# Minibinder design against a Micrococcaceae GntR family regulator

The site on this GntR family transcriptional regulator from Micrococcaceae mixes greasy side chains, charged groups and exposed strand backbone. The problem for a 93-residue minibinder was to cover the nonpolar surface while replacing the hydrogen bonds that the polar groups would otherwise make with water.

Target sequence: MVPPAITTVPSSMTAPPGWPVTRRPRLANGAPVSVDESWLPPHLLPDLLSSDLTGSLYRALGAAGHPVEQAEQTVEAAAASVETAALLGIAPGAPVLLFKRRSFTGTEEPGTPIEYAISTYRSDRYQVSMRLALG

Starting binder: MLASIRFQAPPDASDLGIAQQASIALLQELRRRLGSAPLPISSRFSFSPDPDGGRRLRQYFEYRRPGGGVVRLRAELEIDRDGTVSIRVFEED

Predicted starting complex, target first:
């Protein structure tokens, strides 16, 4: 079995240069609970744009032949940026949780990167998001 | 075994979506046990196909104790055909 490798610090995952981003607020009971940002390799966009993205992004990636097989994630506390706060309906600087993730297809190490993602949750409401599609 | 957690996954959830939901569930359990969520926390997810038709995921988590030292956890997830996710959490040496 391949032993696990976790980078405990630094948690300075950053979006790859030149990757387009999608940004989507997520709602629970009509109220925003998170903002999801997803950066995808440019060469995957044509396949994804021709698929039904009203459902899970990860199902669309798998259907296009790019299943997520490995991922790394950090969760950290942060202060909401002005832009994120507006999308969440909270004060700028309010506490949030950042779920930063890199996703890979393939079983090699390193795998082939297929997504960089940040999910920003209100720290007072992240438990309410249990029914959100996380993908 | 440190903890056992169950939740129901949405019918169309991806393995990555389930893994993120499991991360949230684990953070809630750790907050309950420790008095606060141990942040920052890092994790890694690997999918291993299950030949018997179920789905199994493994996640590894790390966080730092306030007084120093690193806690490493392994979470074994089983996803039944009805969408029930069972998580068994173990502390690694």
């Amino acid at each position: 079995m391949v032993p696990p490798a976790i980078t405990t610090v630094p948690s300075s995952m950053t979006a790859p240069p030149g990757w387009p981003v999608t940004r989507r607020p997520r709602l629970a009971n009509g109220a925003p609970v998170s903002v999801d940002e997803s950066w995808l390799p440019p060469h995957l966009l044509p396949d994804l744009l021709s698929s039904d993205l009203t459902g899970s992004l990860y199902r669309a990636l798998g259907a296009a032949g790019h299943p997520v097989e490995q991922a790394e994630q950090t969760v950290e506390a942060a202060a909401a940026s002005v832009e994120t706060a507006a999308l969440l309906g909270i004060a700028p600087g309010a506490p949030v949780l950042l779920f930063k993730r890199r996703s890979f297809t393939g079983t090699e190490e390193p795998g082939t990167p297929i997504e960089y993602a940040i999910s920003t949750y209100r720290s007072d409401r992240y438990q309410v998001s249990m029914r959100l599609a996380l993908g | 075994m440190l903890a056992s957690i169950r939740f129901q996954a949405p019918p169309d959830a991806s393995d990555l979506g389930i893994a993120q939901q499991a991360s949230i569930a684990l953070l809630q359990e750790l907050r309950r046990r420790l008095g606060s969520a141990p942040l920052p926390i890092s994790s890694r997810f690997s999918f291993s196909p299950d030949p018997d038709g179920g789905r199994r995921l493994r996640q590894y988590f790390e966080y730092r104790r306030p007084g120093g030292g690193v806690v490493r956890l392994r979470a074994e997830l089983e996803i039944d055909r009805d969408g029930t996710v069972s998580i068994r959490v173990f502390e690694e040496d």

All structures and binding outcomes here were computed, not measured. Each design was made from, and compared with, the working design, meaning the best one up to that point.

Design 1. S43W and F45Y changed the binder's second strand, where Ser43 and Phe45 made backbone hydrogen bonds to target Gln73 and Ala71, and Phe45 also rested on Ala71. Compared with the working design, the pair was predicted to reduce affinity sharply. Both new rings touched target Gln73, and the binder's helix lost its hydrogen bonds from Ser23 to Gln73 and from Gln20 to target Arg101. The added bulk may have displaced the helix.

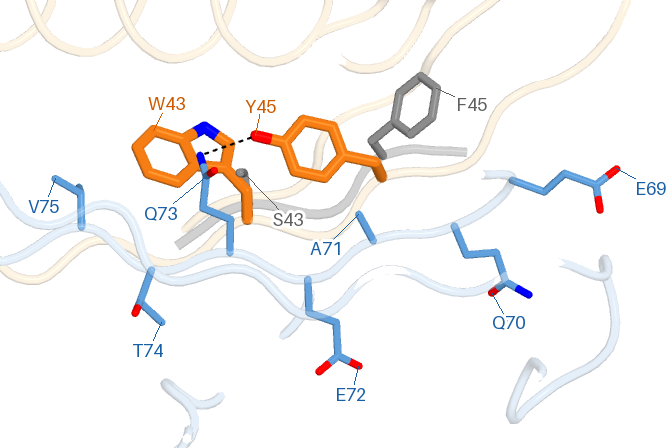
F45Y and S43W along target Glu69 to Val75, with old side chains gray, new ones orange and target residues blue. Each close-up shows one of several predicted models, with close polar atoms joined by dashes; the text counts only contacts that most of the models share.

Design 2. L16R replaced a helix leucine lying against target Tyr58, Val68 and Arg101, while F61Y changed a residue that grazed target Ile6. What they did, basically, was reduce predicted binding. Arg16 formed a salt bridge with target Glu115 but left Val68 and sat near target Arg26 and Arg101, so repulsion plausibly outweighed the gain. Tyr61 made no lasting contact.

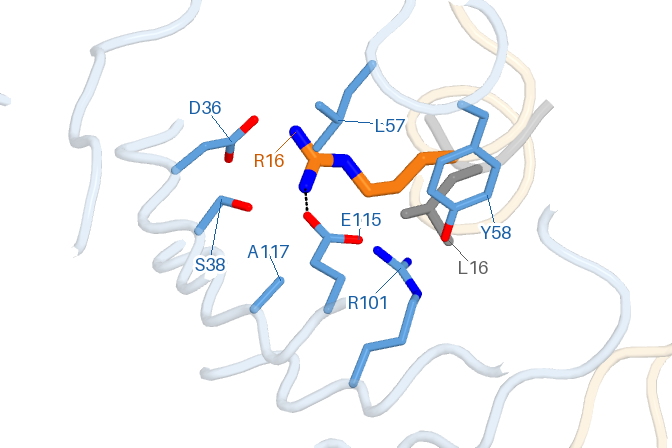
L16R near target Tyr58, Arg101 and Glu115, with the old binder overlaid on the new pose.

Design 3. R31Q and R58K changed two peripheral arginines, the first brushing target Tyr126 and Gln127, the second target Met1. Their effect on modelled binding was to leave it about as it was. Gln31 still skimmed Tyr126 and Lys58 had no stable partner, suggesting that neither arginine had contributed much. The starting binder remained the working design.

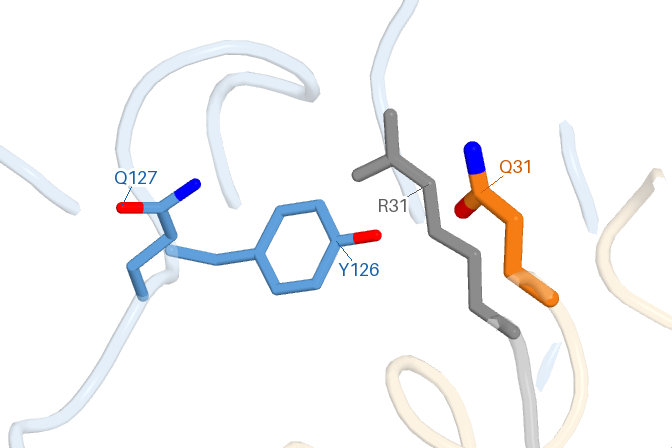
R31Q beside target Tyr126 and Gln127.

Design 4. F47I and Y60N removed two rings: Phe47 lay on target Glu69 and bonded to its backbone, and Tyr60 touched target Pro4. Affinity was predicted to be roughly preserved. Both packing contacts disappeared, but Ile47 kept the backbone bond and binder Arg44 gained a salt bridge to target Glu109. The rings seemed dispensable in this setting.

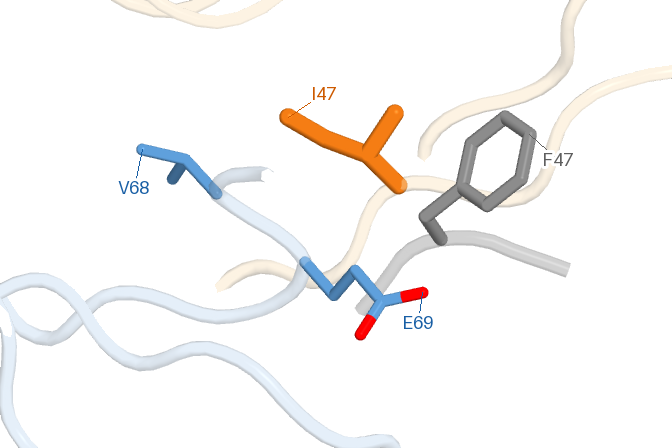
F47I next to target Val68 and Glu69.

Design 5. L16K and I24W changed two helix residues, Leu16 on target Tyr58, Val68 and Arg101, and Ile24 on target Phe99, Tyr121 and Tyr126. The result, basically, was poorer predicted binding. Like arginine before it, Lys16 paired with target Glu115 but lay near Arg101, again suggesting repulsion. Trp24 also reached target Leu97, Ser129 and Met130, while binder Leu27 lost Phe99, so its own effect was unclear.

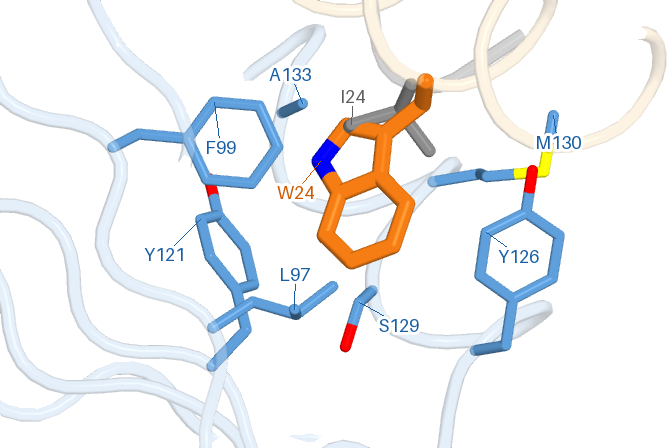
I24W among target Leu97, Phe99, Tyr121, Tyr126 and Met130.

Design 6. D12N changed a loop residue with a backbone hydrogen bond to target Arg59, and R44H a strand residue touching target Pro4, Ala5 and Ile6. Together they left computed binding much as it was. Asn12 only grazed Arg59, while His44 kept Pro4, met target Gln70 and bonded to the backbone of target Ala71. Gains and losses may have cancelled.

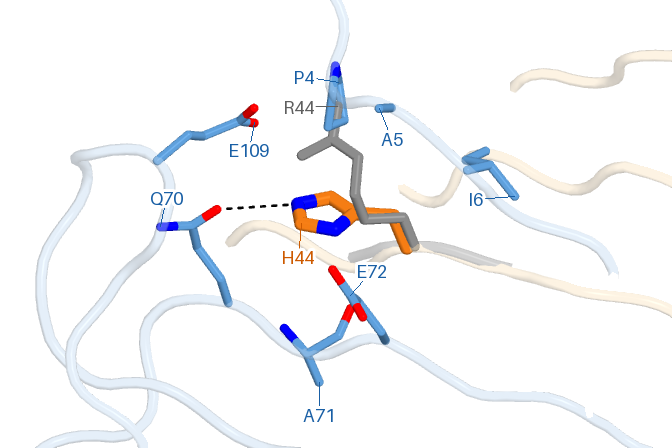
R44H with target Pro4, Ile6, Gln70 and Ala71.

Design 7. Q20Y and Q21I changed helix neighbors, of which Gln20 hydrogen-bonded to target Arg101 and Gln21 had no regular contact. Against the working design, they were predicted to reduce affinity greatly. The complex could not be placed reliably, so the new contacts were unknown. A bulky ring may have fitted badly where the glutamine had met Arg101.

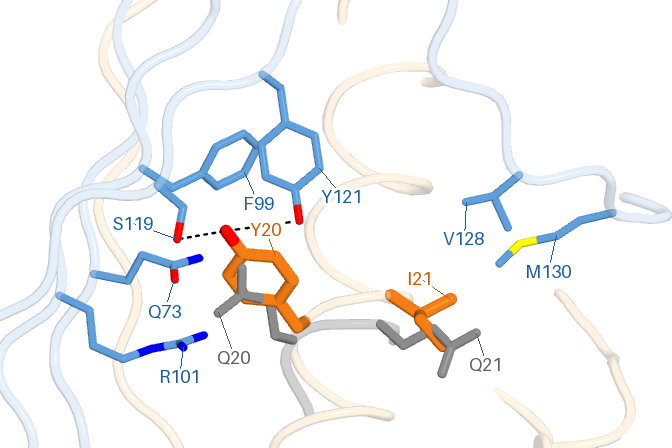
Q20Y and Q21I with target Phe99, Arg101, Ser119 and Tyr121.

Design 8. L39A shortened a loop leucine resting on target Val75 and Ala77, and S42D charged a strand position that skimmed target Ile6, Gln73 and Thr74. In the model, what this did was cut binding severely. Again no trustworthy pose emerged, and this design alone could not separate the lost packing from the added charge.

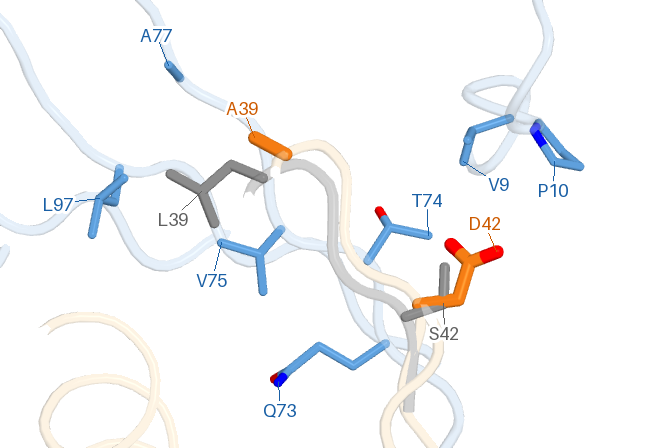
S42D and L39A with target Gln73, Thr74, Val75 and Ala77.

Design 9. E29A changed a helix glutamate with no steady partner, and F45I the strand residue on target Ala71. What they did to predicted binding was strengthen it, and this became the working design. Ile45 kept the packing and backbone bond, and Ala29 settled against target Leu132. The binder's first strand also gained contacts, with Leu2 bonding to the backbone of target Gly135 and Phe7 touching target Met130. Removing a charge may have let that nonpolar surface close in, and isoleucine suits strands, but neither change was tested alone.

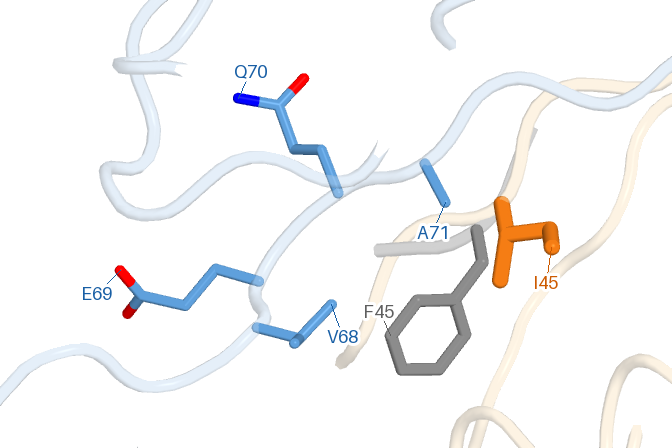
F45I beside target Val68 to Ala71.

Design 10. Q20E changed the glutamine now hydrogen-bonded to target Arg101, Ser119 and Tyr121, and S46R a serine just reaching target Glu69. The pair was predicted to enhance affinity, and both changes were carried forward. Glu20 formed a salt bridge with Arg101, kept the other two bonds and packed against Tyr121 and target Phe99. Arg46 bonded to target Gln70 and formed a salt bridge with target Glu109. Matching opposite charges was the likely benefit.

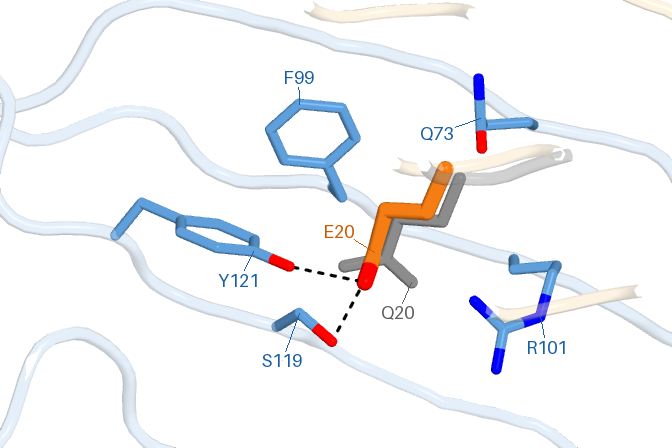
Q20E among target Phe99, Arg101, Ser119 and Tyr121.

Design 11. S23T changed a serine hydrogen-bonded to target Gln73, and F47Y a ring now spanning target Val68 to Gln70, with a backbone bond to Glu69. Basically, they left expected binding unchanged, and neither was kept. Thr23 held its bond and added contact with target Phe99, perhaps offsetting Tyr47's loss of Gln70 and the backbone bond.

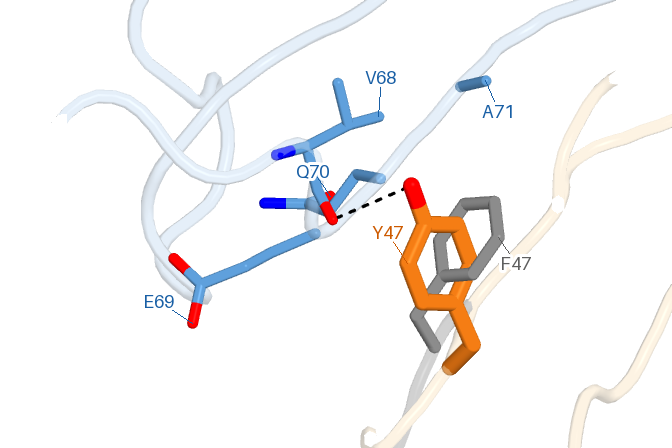
F47Y along target Val68 to Ala71.

Design 12. L16P changed the leucine on target Tyr58, Val68 and Arg101, and L39A the leucine on target Val75. Their effect on modelled binding was to strengthen it, giving a new working design. Pro16 kept Tyr58 and Arg101, Ala39 had no lasting contact, and binder Ser23 and Ile45 gained packing on target Phe99 and Gln73. The contacts did not clearly explain the gain, although proline is uncharged and can suit a helix's start. That L39A was tolerated here cast suspicion on S42D in design 8.

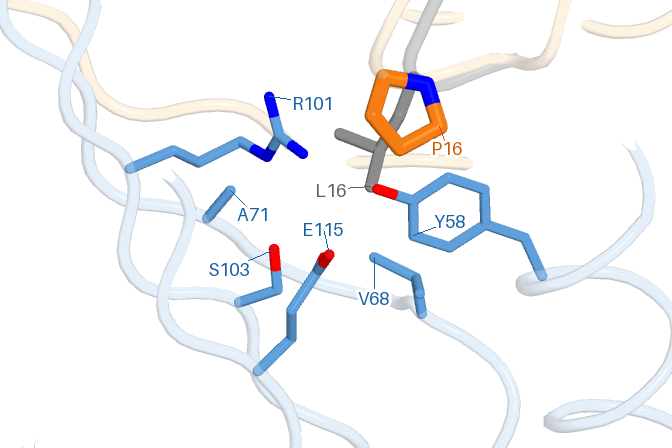
L16P near target Tyr58, Val68 and Arg101.

Design 13. S4V and I41V changed strand residues that made backbone hydrogen bonds to target Ala133 and Val75, respectively. They were predicted to preserve affinity and were not carried forward. Both bonds survived, as might be expected of a side chain that favors strands.

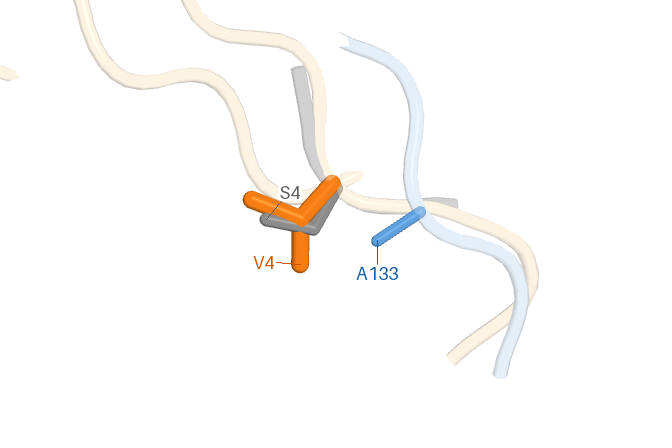
S4V opposite target Ala133.

Design 14. S42D and F47Y were combined, changing a serine that skimmed target Gln73 and Thr74 and a ring covering target Val68 to Ala71. What they did, basically, was reduce predicted binding by a wide margin. Asp42 touched target Ile6, Tyr47 lost its backbone bond, and the binder's helix lost packing on target Val128 and Leu132. Since F47Y had been tolerated in design 11, the aspartate was the likelier cause, possibly because it is a poor strand former.

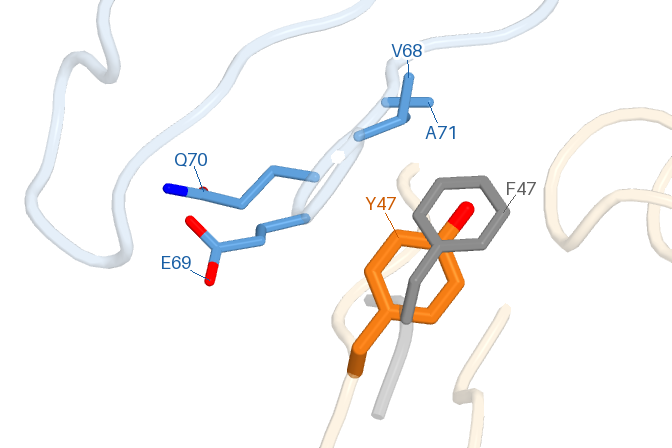
F47Y with target Val68, Glu69, Gln70 and Ala71.

Design 15. R32H changed a helix arginine resting on target Leu132, and I41Q the isoleucine bonded to the backbone of target Val75. The effect on computed binding was to weaken it. His32 kept its contact, but Gln41 lost the backbone bond. Given that valine had held it, the strand pairing probably favored a branched, nonpolar residue.

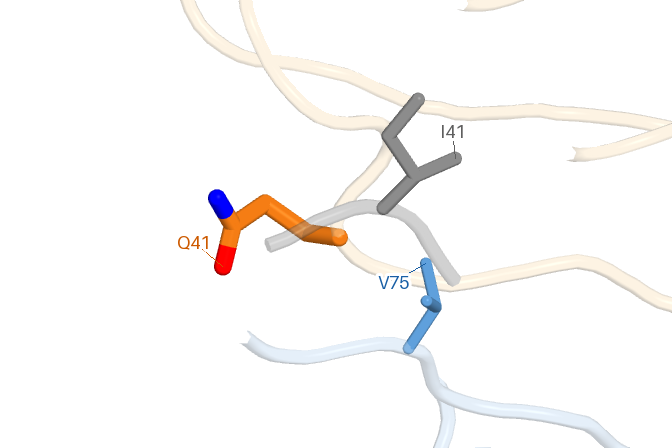
I41Q beside target Val75.

Design 16. I5L changed a first-strand residue lying on target Met130 and Leu132, and R44G an arginine that by now only brushed target Ala71 and Glu72. Compared with the working design, they were predicted to reduce affinity heavily. Leu5 lost Leu132, and binder Phe7, Gln28 and Arg32 also lost packing in that region. Leucine's shape may have fitted poorly, or glycine may have loosened the second strand, since histidine had been tolerated there.

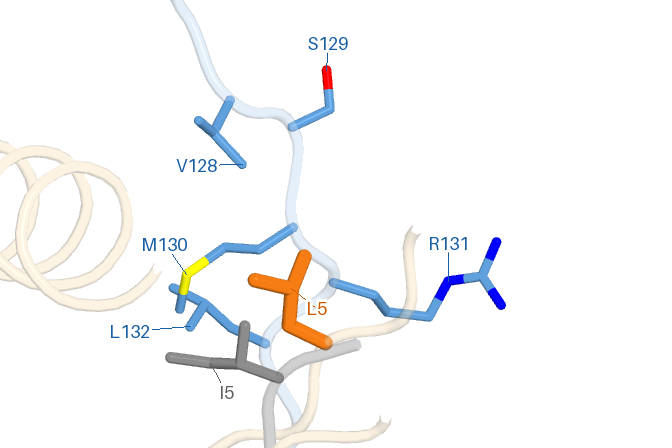
I5L against target Val128 to Leu132.

Design 12 was the best overall, carrying L16P, Q20E, E29A, L39A, F45I and S46R. It was predicted to bind far better than the start, with a confidently modelled interface.

Final binder: MLASIRFQAPPDASDPGIAEQASIALLQALRRRLGSAPAPISSRIRFSPDPDGGRRLRQYFEYRRPGGGVVRLRAELEIDRDGTVSIRVFEED

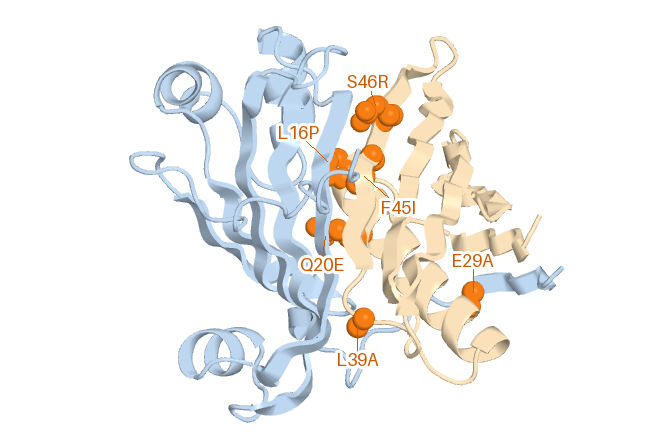
The final complex, with the target pale blue, the binder pale orange and side chains that differ from the start as orange spheres.

The predictions favored a binder that paired with two target strands and laid a helix across the surface between them. Binder positions 41, 43, 45 and 47 bonded to the backbone of target Val75, Gln73, Ala71 and Glu69, while positions 2, 4 and 6 paired with target Gly135, Ala133 and Arg131. The preferred side chains were isoleucine or valine at 41, serine at 43 and isoleucine at 5 and 45. On the helix, the predictions favored uncharged proline at 16, isoleucine at 24 against the target's aromatic patch, and alanine at 29 against target Leu132. Glu20 and Arg46 supplied opposite charges for target Arg101 and Glu109.

Because the changes came in pairs, the warnings were inferences too. The predictions argued most consistently against positive charge at binder position 16 and aspartate at 42, and more tentatively against added bulk at 20, 24, 43 and 45, glutamine at 41, leucine at 5 and glycine at 44.